# Fitting a helical minibinder to Myosin-3

The starting design was an 82-residue minibinder with four helices, the second of which lay along a largely hydrophobic surface of its target, a protein listed as Myosin-3 from Helicobacter pylori. All structures and binding outcomes described here were computed, not measured.

Target sequence: MEVRGCLNFEFVATTYSAMDLIAYVLSDSKYYLESLYNKASQELKDKKSDKGEKLAELFDLLFEYIKDKKFERLKEPSTYDSTCKSLYPEQNTSQKMQRVVLIGYTYDKKTPPYYTIVDMGS

Starting binder sequence: SAMAALRRRLSRPERRAVARLILLLRLAPIVLRADEGDSEEERREHAAIYDKYEREAREFAGIPADEEFSPQISRIRRSLLQ

In silico complex, binder last:
């Protein structure tokens, strides 16, 4: 079940008891993973902060703890391909990747995926 | 309480996994609120909030205070302070 508009990641995580938090995450893991992915993706664009890197690390951990087989992590790419999205929209995706910033995933094999975010450099 | 009932129904490895999940989910908003421009007092406030959640998680899972609980989460907590 998707609960949008009245429950967001920050509100649920700070307001609810531990039991309620467990219940929401176990019943709505698709929502929580997507919300954390989106927040990490957003914060990774901020060159003045390491919040994005910390959130990406938390995403990796959360993904490991969620046991729903519908979630599949993408393979780490060696070159920019159709499963990737550049960290900054102005980056040249034809040049060599500098680093993979956040490995993407699919839910229930749906396309397009939640893209792998890559830093292409200048 | 519901937490006590749940705790009794879970094995020790399951309680530990649930405790890590709770702590991970509670840490994410702290990371979002933390700022490189935070004062020392603001950093202490964030750490105190995390430490309260960690105590709660340890009590749920029966993890002693001196046992490493989640080294990955502990690394992130340390980065919030320095």
């Amino acid at each position: 079940m998707e609960v949008r508009g009245c429950l967001n990641f920050e509100f649920v995580a700070t307001t609810y008891s531990a039991m309620d938090l467990i219940a929401y995450v176990l019943s709505d893991s698709k929502y929580y993973l997507e919300s954390l992915y989106n927040k990490a993706s957003q914060e990774l664009k901020d060159k003045k902060s390491d919040k994005g890197e910390k959130l990406a690390e938390l995403f990796d951990l959360l993904f490991e703890y969620i046991k729903d087989k519908k979630f599949e992590r993408l393979k780490e790419p060696s070159t920019y391909d159709s499963t990737c999205k550049s960290l900054y929209p102005e980056q040249n995706t034809s040049q060599k990747m500098q680093r993979v910033v956040l490995i993407g995933y699919t839910y229930d094999k749906k396309t397009p995926p939640y893209y792998t975010i890559v830093d292409m450099g200048s | 309480s519901a937490m006590a009932a749940l705790r009794r129904r879970l094995s020790r490895p399951e309680r530990r996994a649930v405790a890590r999940l709770i702590l991970l989910l509670r840490l994410a908003p702290i990371v979002l609120r933390a700022d490189e421009g935070d004062s020392e007092e603001e950093r202490r406030e964030h750490a105190a909030i995390y430490d309260k959640y960690e105590r709660e998680a340890r009590e749920f899972a029966g993890i002693p205070a001196d046992e490493e609980f989640s080294p990955q989460i502990s690394r992130i907590r340390r980065s919030l302070l320095q």

On binder helix 2, I22, L24, L25 and V31 met a nonpolar strip that included target I22, V25, L55 and L62. Helix 1 rested against target M19, while helix 4 covered target L58 and L61 and formed a salt bridge from its R75 to target E57. Each mutant was built on the baseline, the best design up to that point, and compared with it. Replacements always refer to binder residues.

## Helices 1 and 2 along the nonpolar strip

The first mutant was I22S+L32Y+Q72Y. Binder I22 had touched target A18 and I22, L32 had met target E10, L55 and K51, and Q72 had rested on target L61. It came out far behind in the prediction, with no reliable placement on the target. Serine may have removed useful nonpolar surface, but either tyrosine could also have interfered.

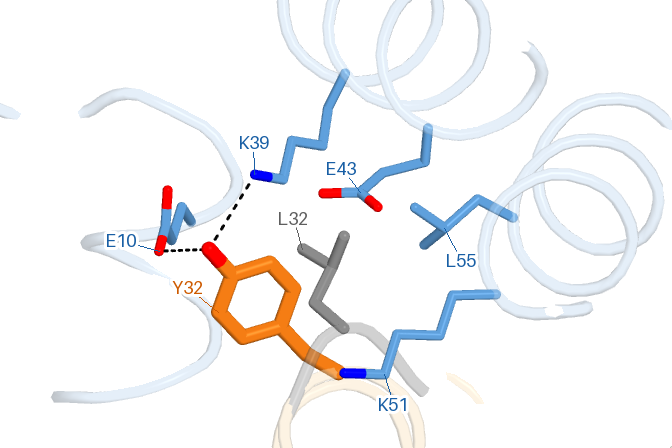
L32Y is shown with the old side chain gray, the new one orange, and target residues including E10, K51 and L55 blue. Throughout, dashed lines are the polar contacts of just the one model drawn; only those that persist from model to model count as bonds in the text.

M3I+L25F+V31Q changed the residues facing target A18 and M19, target L21, V25 and L62, and target K54 and L55, respectively. The model judged it far less likely to bind and could not dock it convincingly. Crowding by phenylalanine and burial of polar glutamine were both plausible causes.

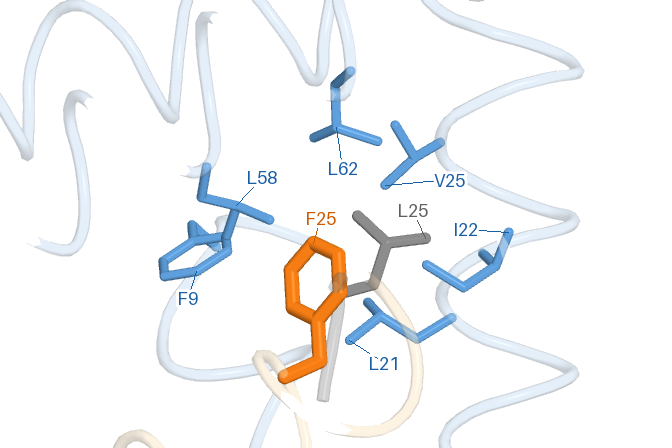
L25F is shown among target L21, I22, V25 and L62.

A2M lengthened a helix 1 residue that touched target M19. The prediction was about level, and the baseline stayed. Methionine met the same partner, so its extra length apparently added little.

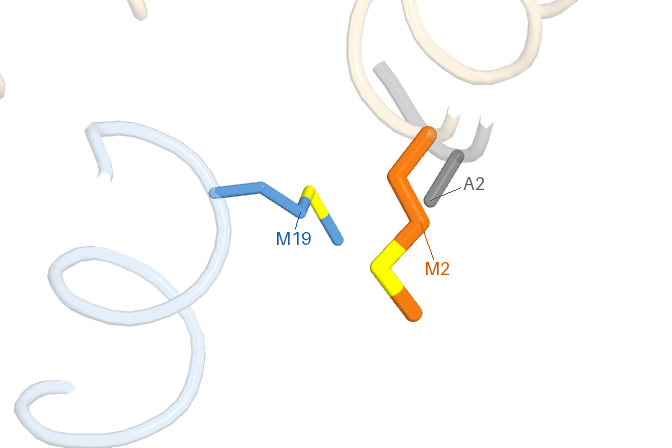
A2M is shown beside target M19.

## The margins and target Y65

In R33M+G37D+H46Y, binder R33 had only grazed target T14, and the other two had made no lasting contact. This mutant came out ahead in the prediction and became the baseline. None of the new side chains held a steady contact, although binder P29 shifted from target T14 to F9, among other rearrangements. The contacts did not explain the gain.

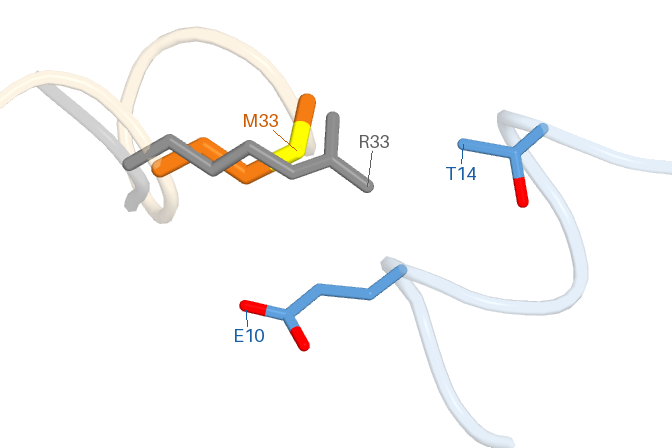
R33M is shown near target E10 and T14.

R20A+E42R+A65E shortened an arginine that lay against target Y65 and changed two residues without steady partners. By the model, it was less likely to bind. Binder A20 still touched target Y65, now joined by binder A17, while binder I76 lost target K54.

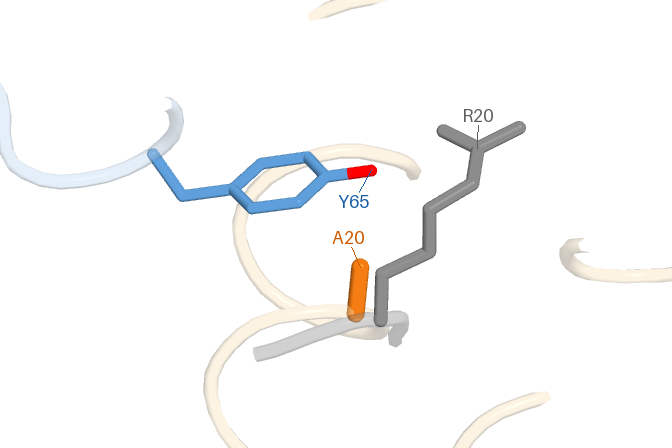
R20A is shown beside target Y65.

R20A was then made alone, trimming the same arginine at target Y65. It fell behind in the prediction. Alanine again kept the contact, so the longer side chain may have covered the ring better in this baseline.

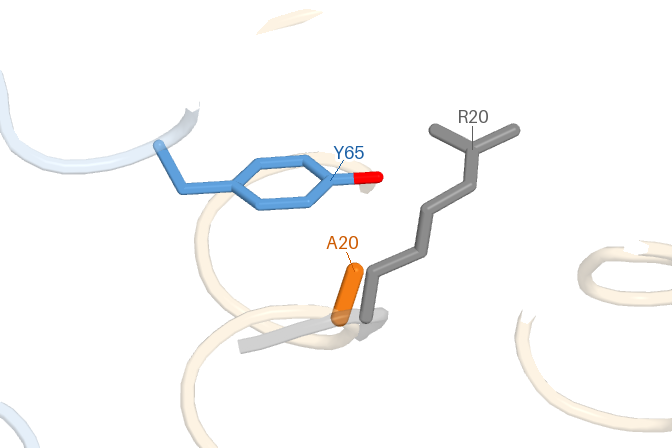
The single replacement R20A is shown with target Y65.

A2E+R20A+E42R altered the residues touching target M19 and Y65, along with the noncontacting binder E42. The model rated it less likely to bind. Both contacts survived, but binder L25 lost target L21 and helix 4 lost contacts with target K54. R20A could have accounted for the setback by itself.

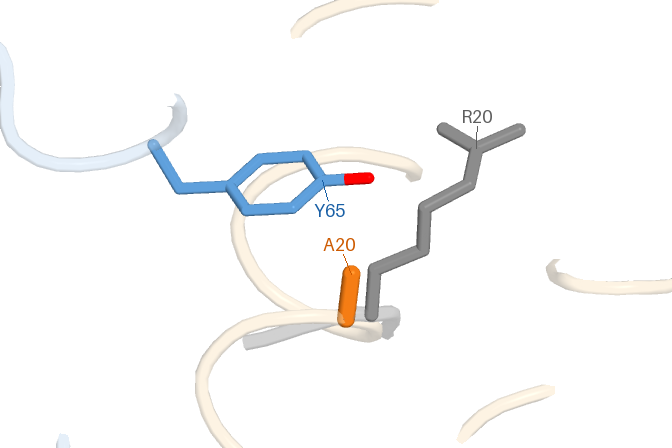
Target Y65 is drawn next to R20A.

## Helix 2 and the region around target K51 and K54

L21V+L25K+Q72H came next. In the baseline, binder L21 touched target Y65, L25 sat against target L21, V25 and Y32, and Q72 met target L61. The mutant finished far behind in the prediction, without a dependable bound arrangement. Burying a charged lysine among nonpolar side chains was the likeliest cost, though it was not tested alone.

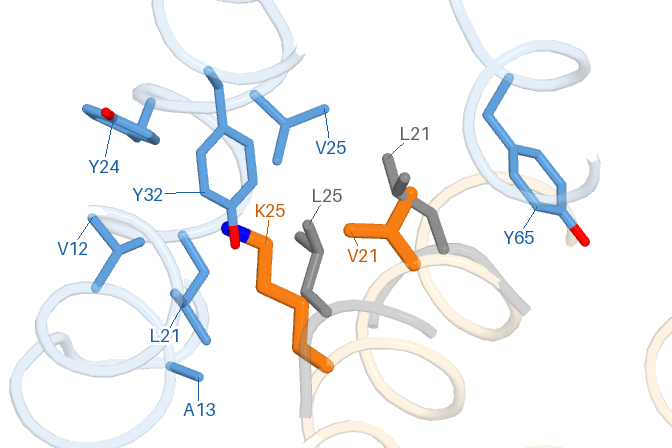
L25K and L21V are shown with target L21, V25, Y32 and Y65.

L32W+A34R+L80Y enlarged three side chains. Binder L32 had contacted target F9, K39 and L55, both L32 and A34 had made backbone hydrogen bonds to target K51, and L80 had touched target K54. Binding became less likely, by the model. The hydrogen bonds persisted, but tryptophan left target L55 for S35 and L36, perhaps because it did not fit the leucine's space.

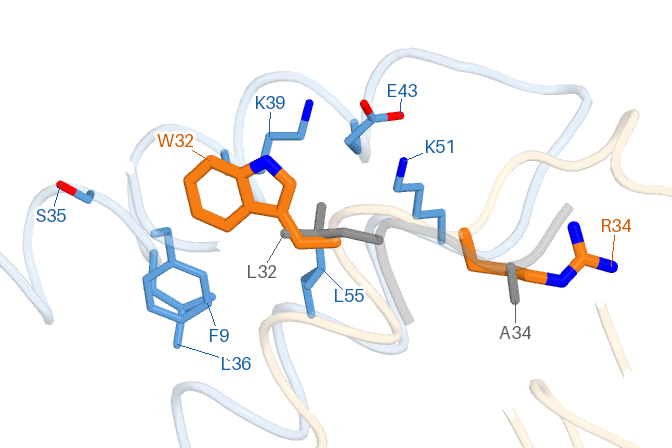
L32W and A34R are shown near target F9, S35, L36, K39 and K51.

In E36H+S70E+I76Y, binder E36 had hydrogen-bonded to the backbone of target D50 despite their like charges, S70 had brushed target Y65, and I76 had covered target K54, E57 and L58. The mutant came out behind in the prediction. Binder E70 gained a hydrogen bond to target Y65, and Y76 to the backbone of target K54, but the D50 bond vanished and binder L27 lost target L58. The new polar contacts apparently did not repay the disruption.

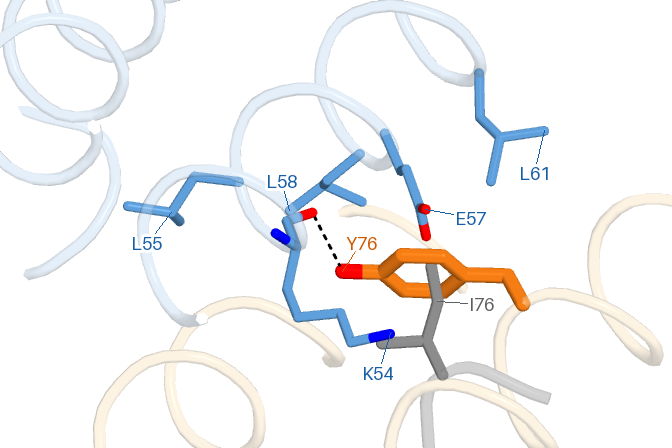
I76Y is shown against target K54, E57, L58 and L61.

## Around the target's Y16 loop

A2E+R20A+R26A combined the replacements at target M19 and Y65 with the removal of an arginine that had hydrogen-bonded to the backbone of target Y16 and leaned on target L21. It came out far ahead in the prediction, and all three replacements were carried forward.

The binder shifted on the target. Its E2 lost steady contact and A26 only skimmed target V12 and L21, while its L25 gained target I22 and L62. Since A2E+R20A had fallen behind when combined with E42R, R26A was the likeliest contributor, though it was never isolated. Removing a long, charged side chain may have let the nonpolar surfaces settle together.

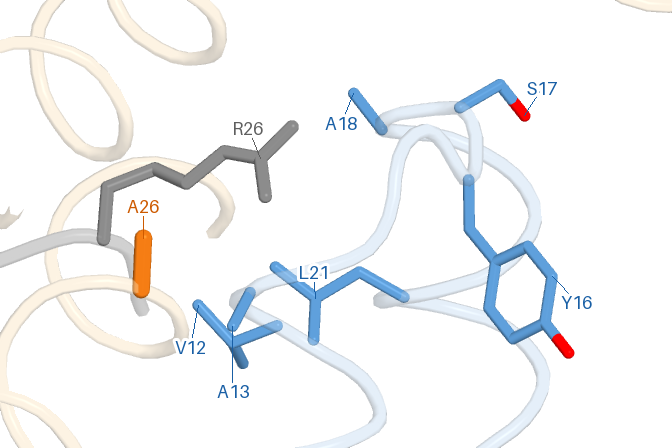
R26A is shown with target V12, Y16 and L21.

K52R exchanged a helix 3 lysine that hydrogen-bonded to the backbone of target Y16. The prediction was essentially unchanged, and lysine was kept. Arginine bonded instead to the backbone of target V12 and T15 and lay against Y16, seemingly an even trade.

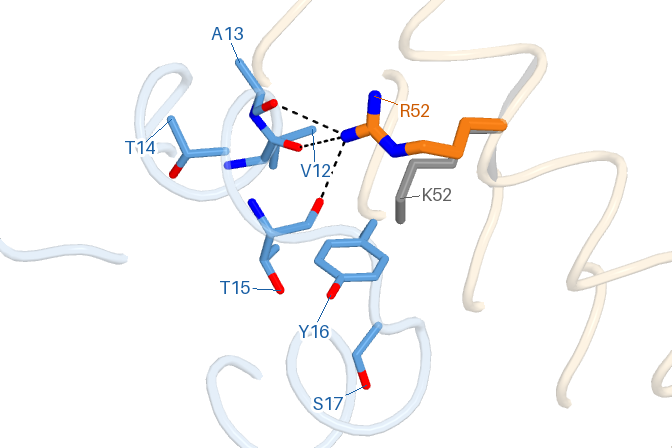
K52R is shown beside target V12, T15 and Y16.

## The middle of helix 2

L24Y replaced a leucine nestled against target L61, L62 and Y65. The model found this mutant far less likely to bind. Tyrosine kept those partners and added target L58, but binder L21, L25 and V31 lost target Y65, I22 and L58, respectively. The larger ring probably disturbed its neighbors' fit.

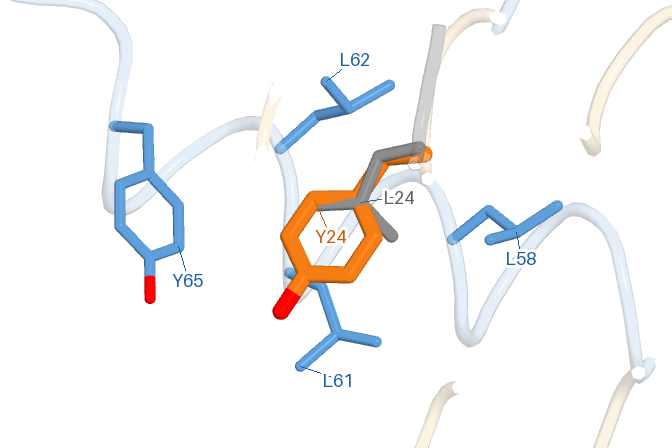
L24Y is shown among target L58, L61, L62 and Y65.

In V18A+L21Y+S79D, binder L21 had rested on target Y65, while V18 and S79 had lightly touched target I22 and K54. The prediction put it behind. Tyrosine additionally reached target V25, L62 and I66, yet binder L25 and V31 again lost target I22 and L58. This suggested a similar penalty for bulk, although the other replacements may have contributed.

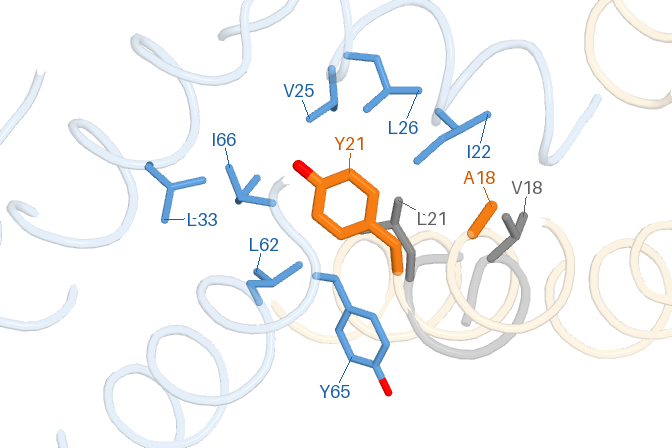
L21Y and V18A are shown with target I22, V25, L62, Y65 and I66.

I22M+P29V+R75H changed the isoleucine against target A18 and I22, the proline against target L7, N8, F9 and V12, and the arginine paired with target E57. It was less likely to bind, according to the model. Methionine kept its partners, but valine only brushed target L21 and V25, and the salt bridge disappeared. Either loss could have mattered.

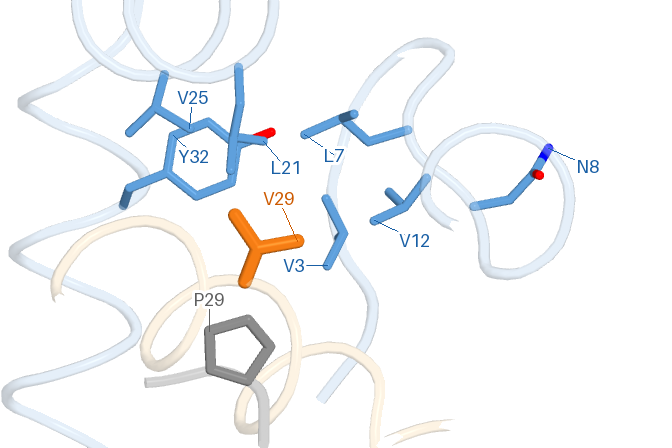
P29V is shown near target L7, N8, V12, L21 and V25.

## Helix 3 and its neighbors

E42L replaced a helix 3 glutamate that had no steady target contact. It came out ahead in the prediction and joined the baseline. Leucine made no steady contact either, though binder L21 gained target I22 and binder Y53 gained target S17. An effect on the binder's own fold was possible, but the contacts left the cause unclear.

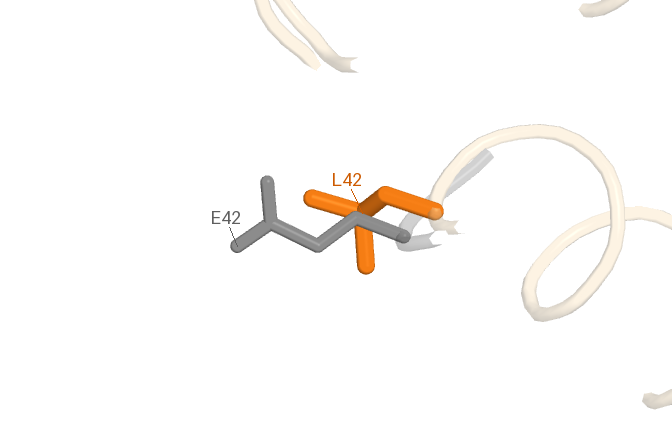
E42L is shown with no target residue close enough to draw.

V31Y+E56W+R75Y introduced three aromatic side chains. Binder V31 had fitted against target K54, L55 and L58, E56 had touched target A18 and hydrogen-bonded to its backbone, and R75 had paired with target E57. The mutant fell far behind in the prediction, and no trustworthy complex emerged. Crowding and the loss of polar interactions were both reasonable explanations.

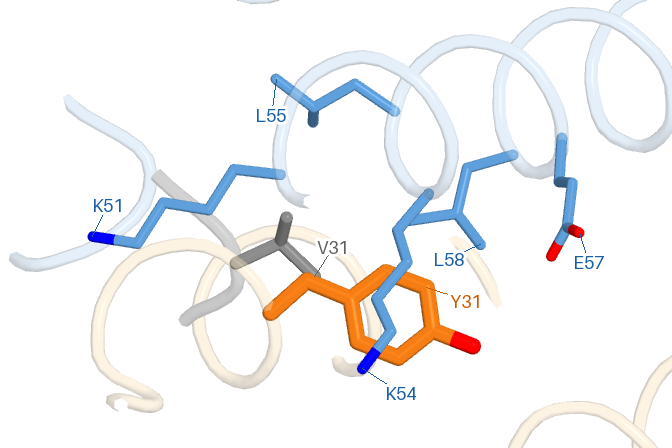
V31Y is shown with target K54, L55 and L58.

## The whole interface

The best design carried A2E+R20A+R26A+R33M+G37D+E42L+H46Y. It came out far ahead of the start in the prediction, with a confidently modelled interface.

Final binder sequence: SEMAALRRRLSRPERRAVAALILLLALAPIVLMADEDDSEELRREYAAIYDKYEREAREFAGIPADEEFSPQISRIRRSLLQ

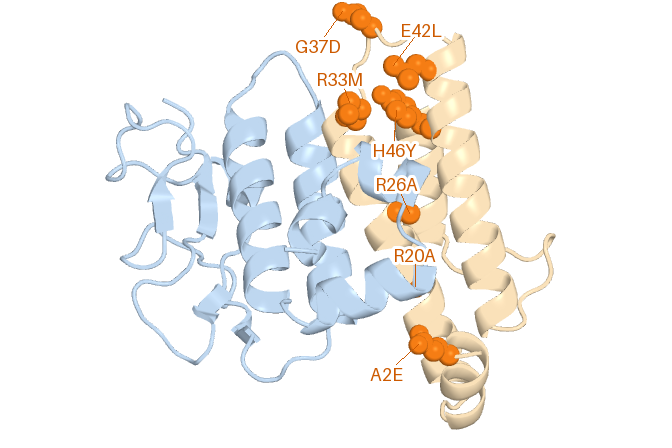
The final complex is shown with the target pale blue, the binder pale orange, and side chains that differ from the start as orange spheres.

The predictions favored a helix 2 face of moderately sized nonpolar side chains. Binder L21, I22, L24, L25, L27, V31 and L32 covered the target surface formed by I22, V25, L55, L58, L61, L62 and Y65, while binder P29 sat against target L7, F9 and V12. Alanine was favored at binder position 26 in combination with other replacements, whereas alanine at 20 was a setback alone.

Around that core, the favored design kept nonpolar M3 and L6 on target M19, placed M33, Y46 and I49 on target F9, and retained R75 opposite target E57. Its K52, Y53 and E56 supplied hydrogen bonds to the target backbone at V12, Y16 and A18.

The clearest replacement to avoid was tyrosine at binder position 24. Combinations that put aromatic residues at 21, 25, 31, 32 or 76, put polar or charged residues at 22, 25 or 31, or removed R75 also fell behind in the predictions, although individual blame remained uncertain. Overall, the model favored a close fit along the whole helix over extra contacts from one large side chain.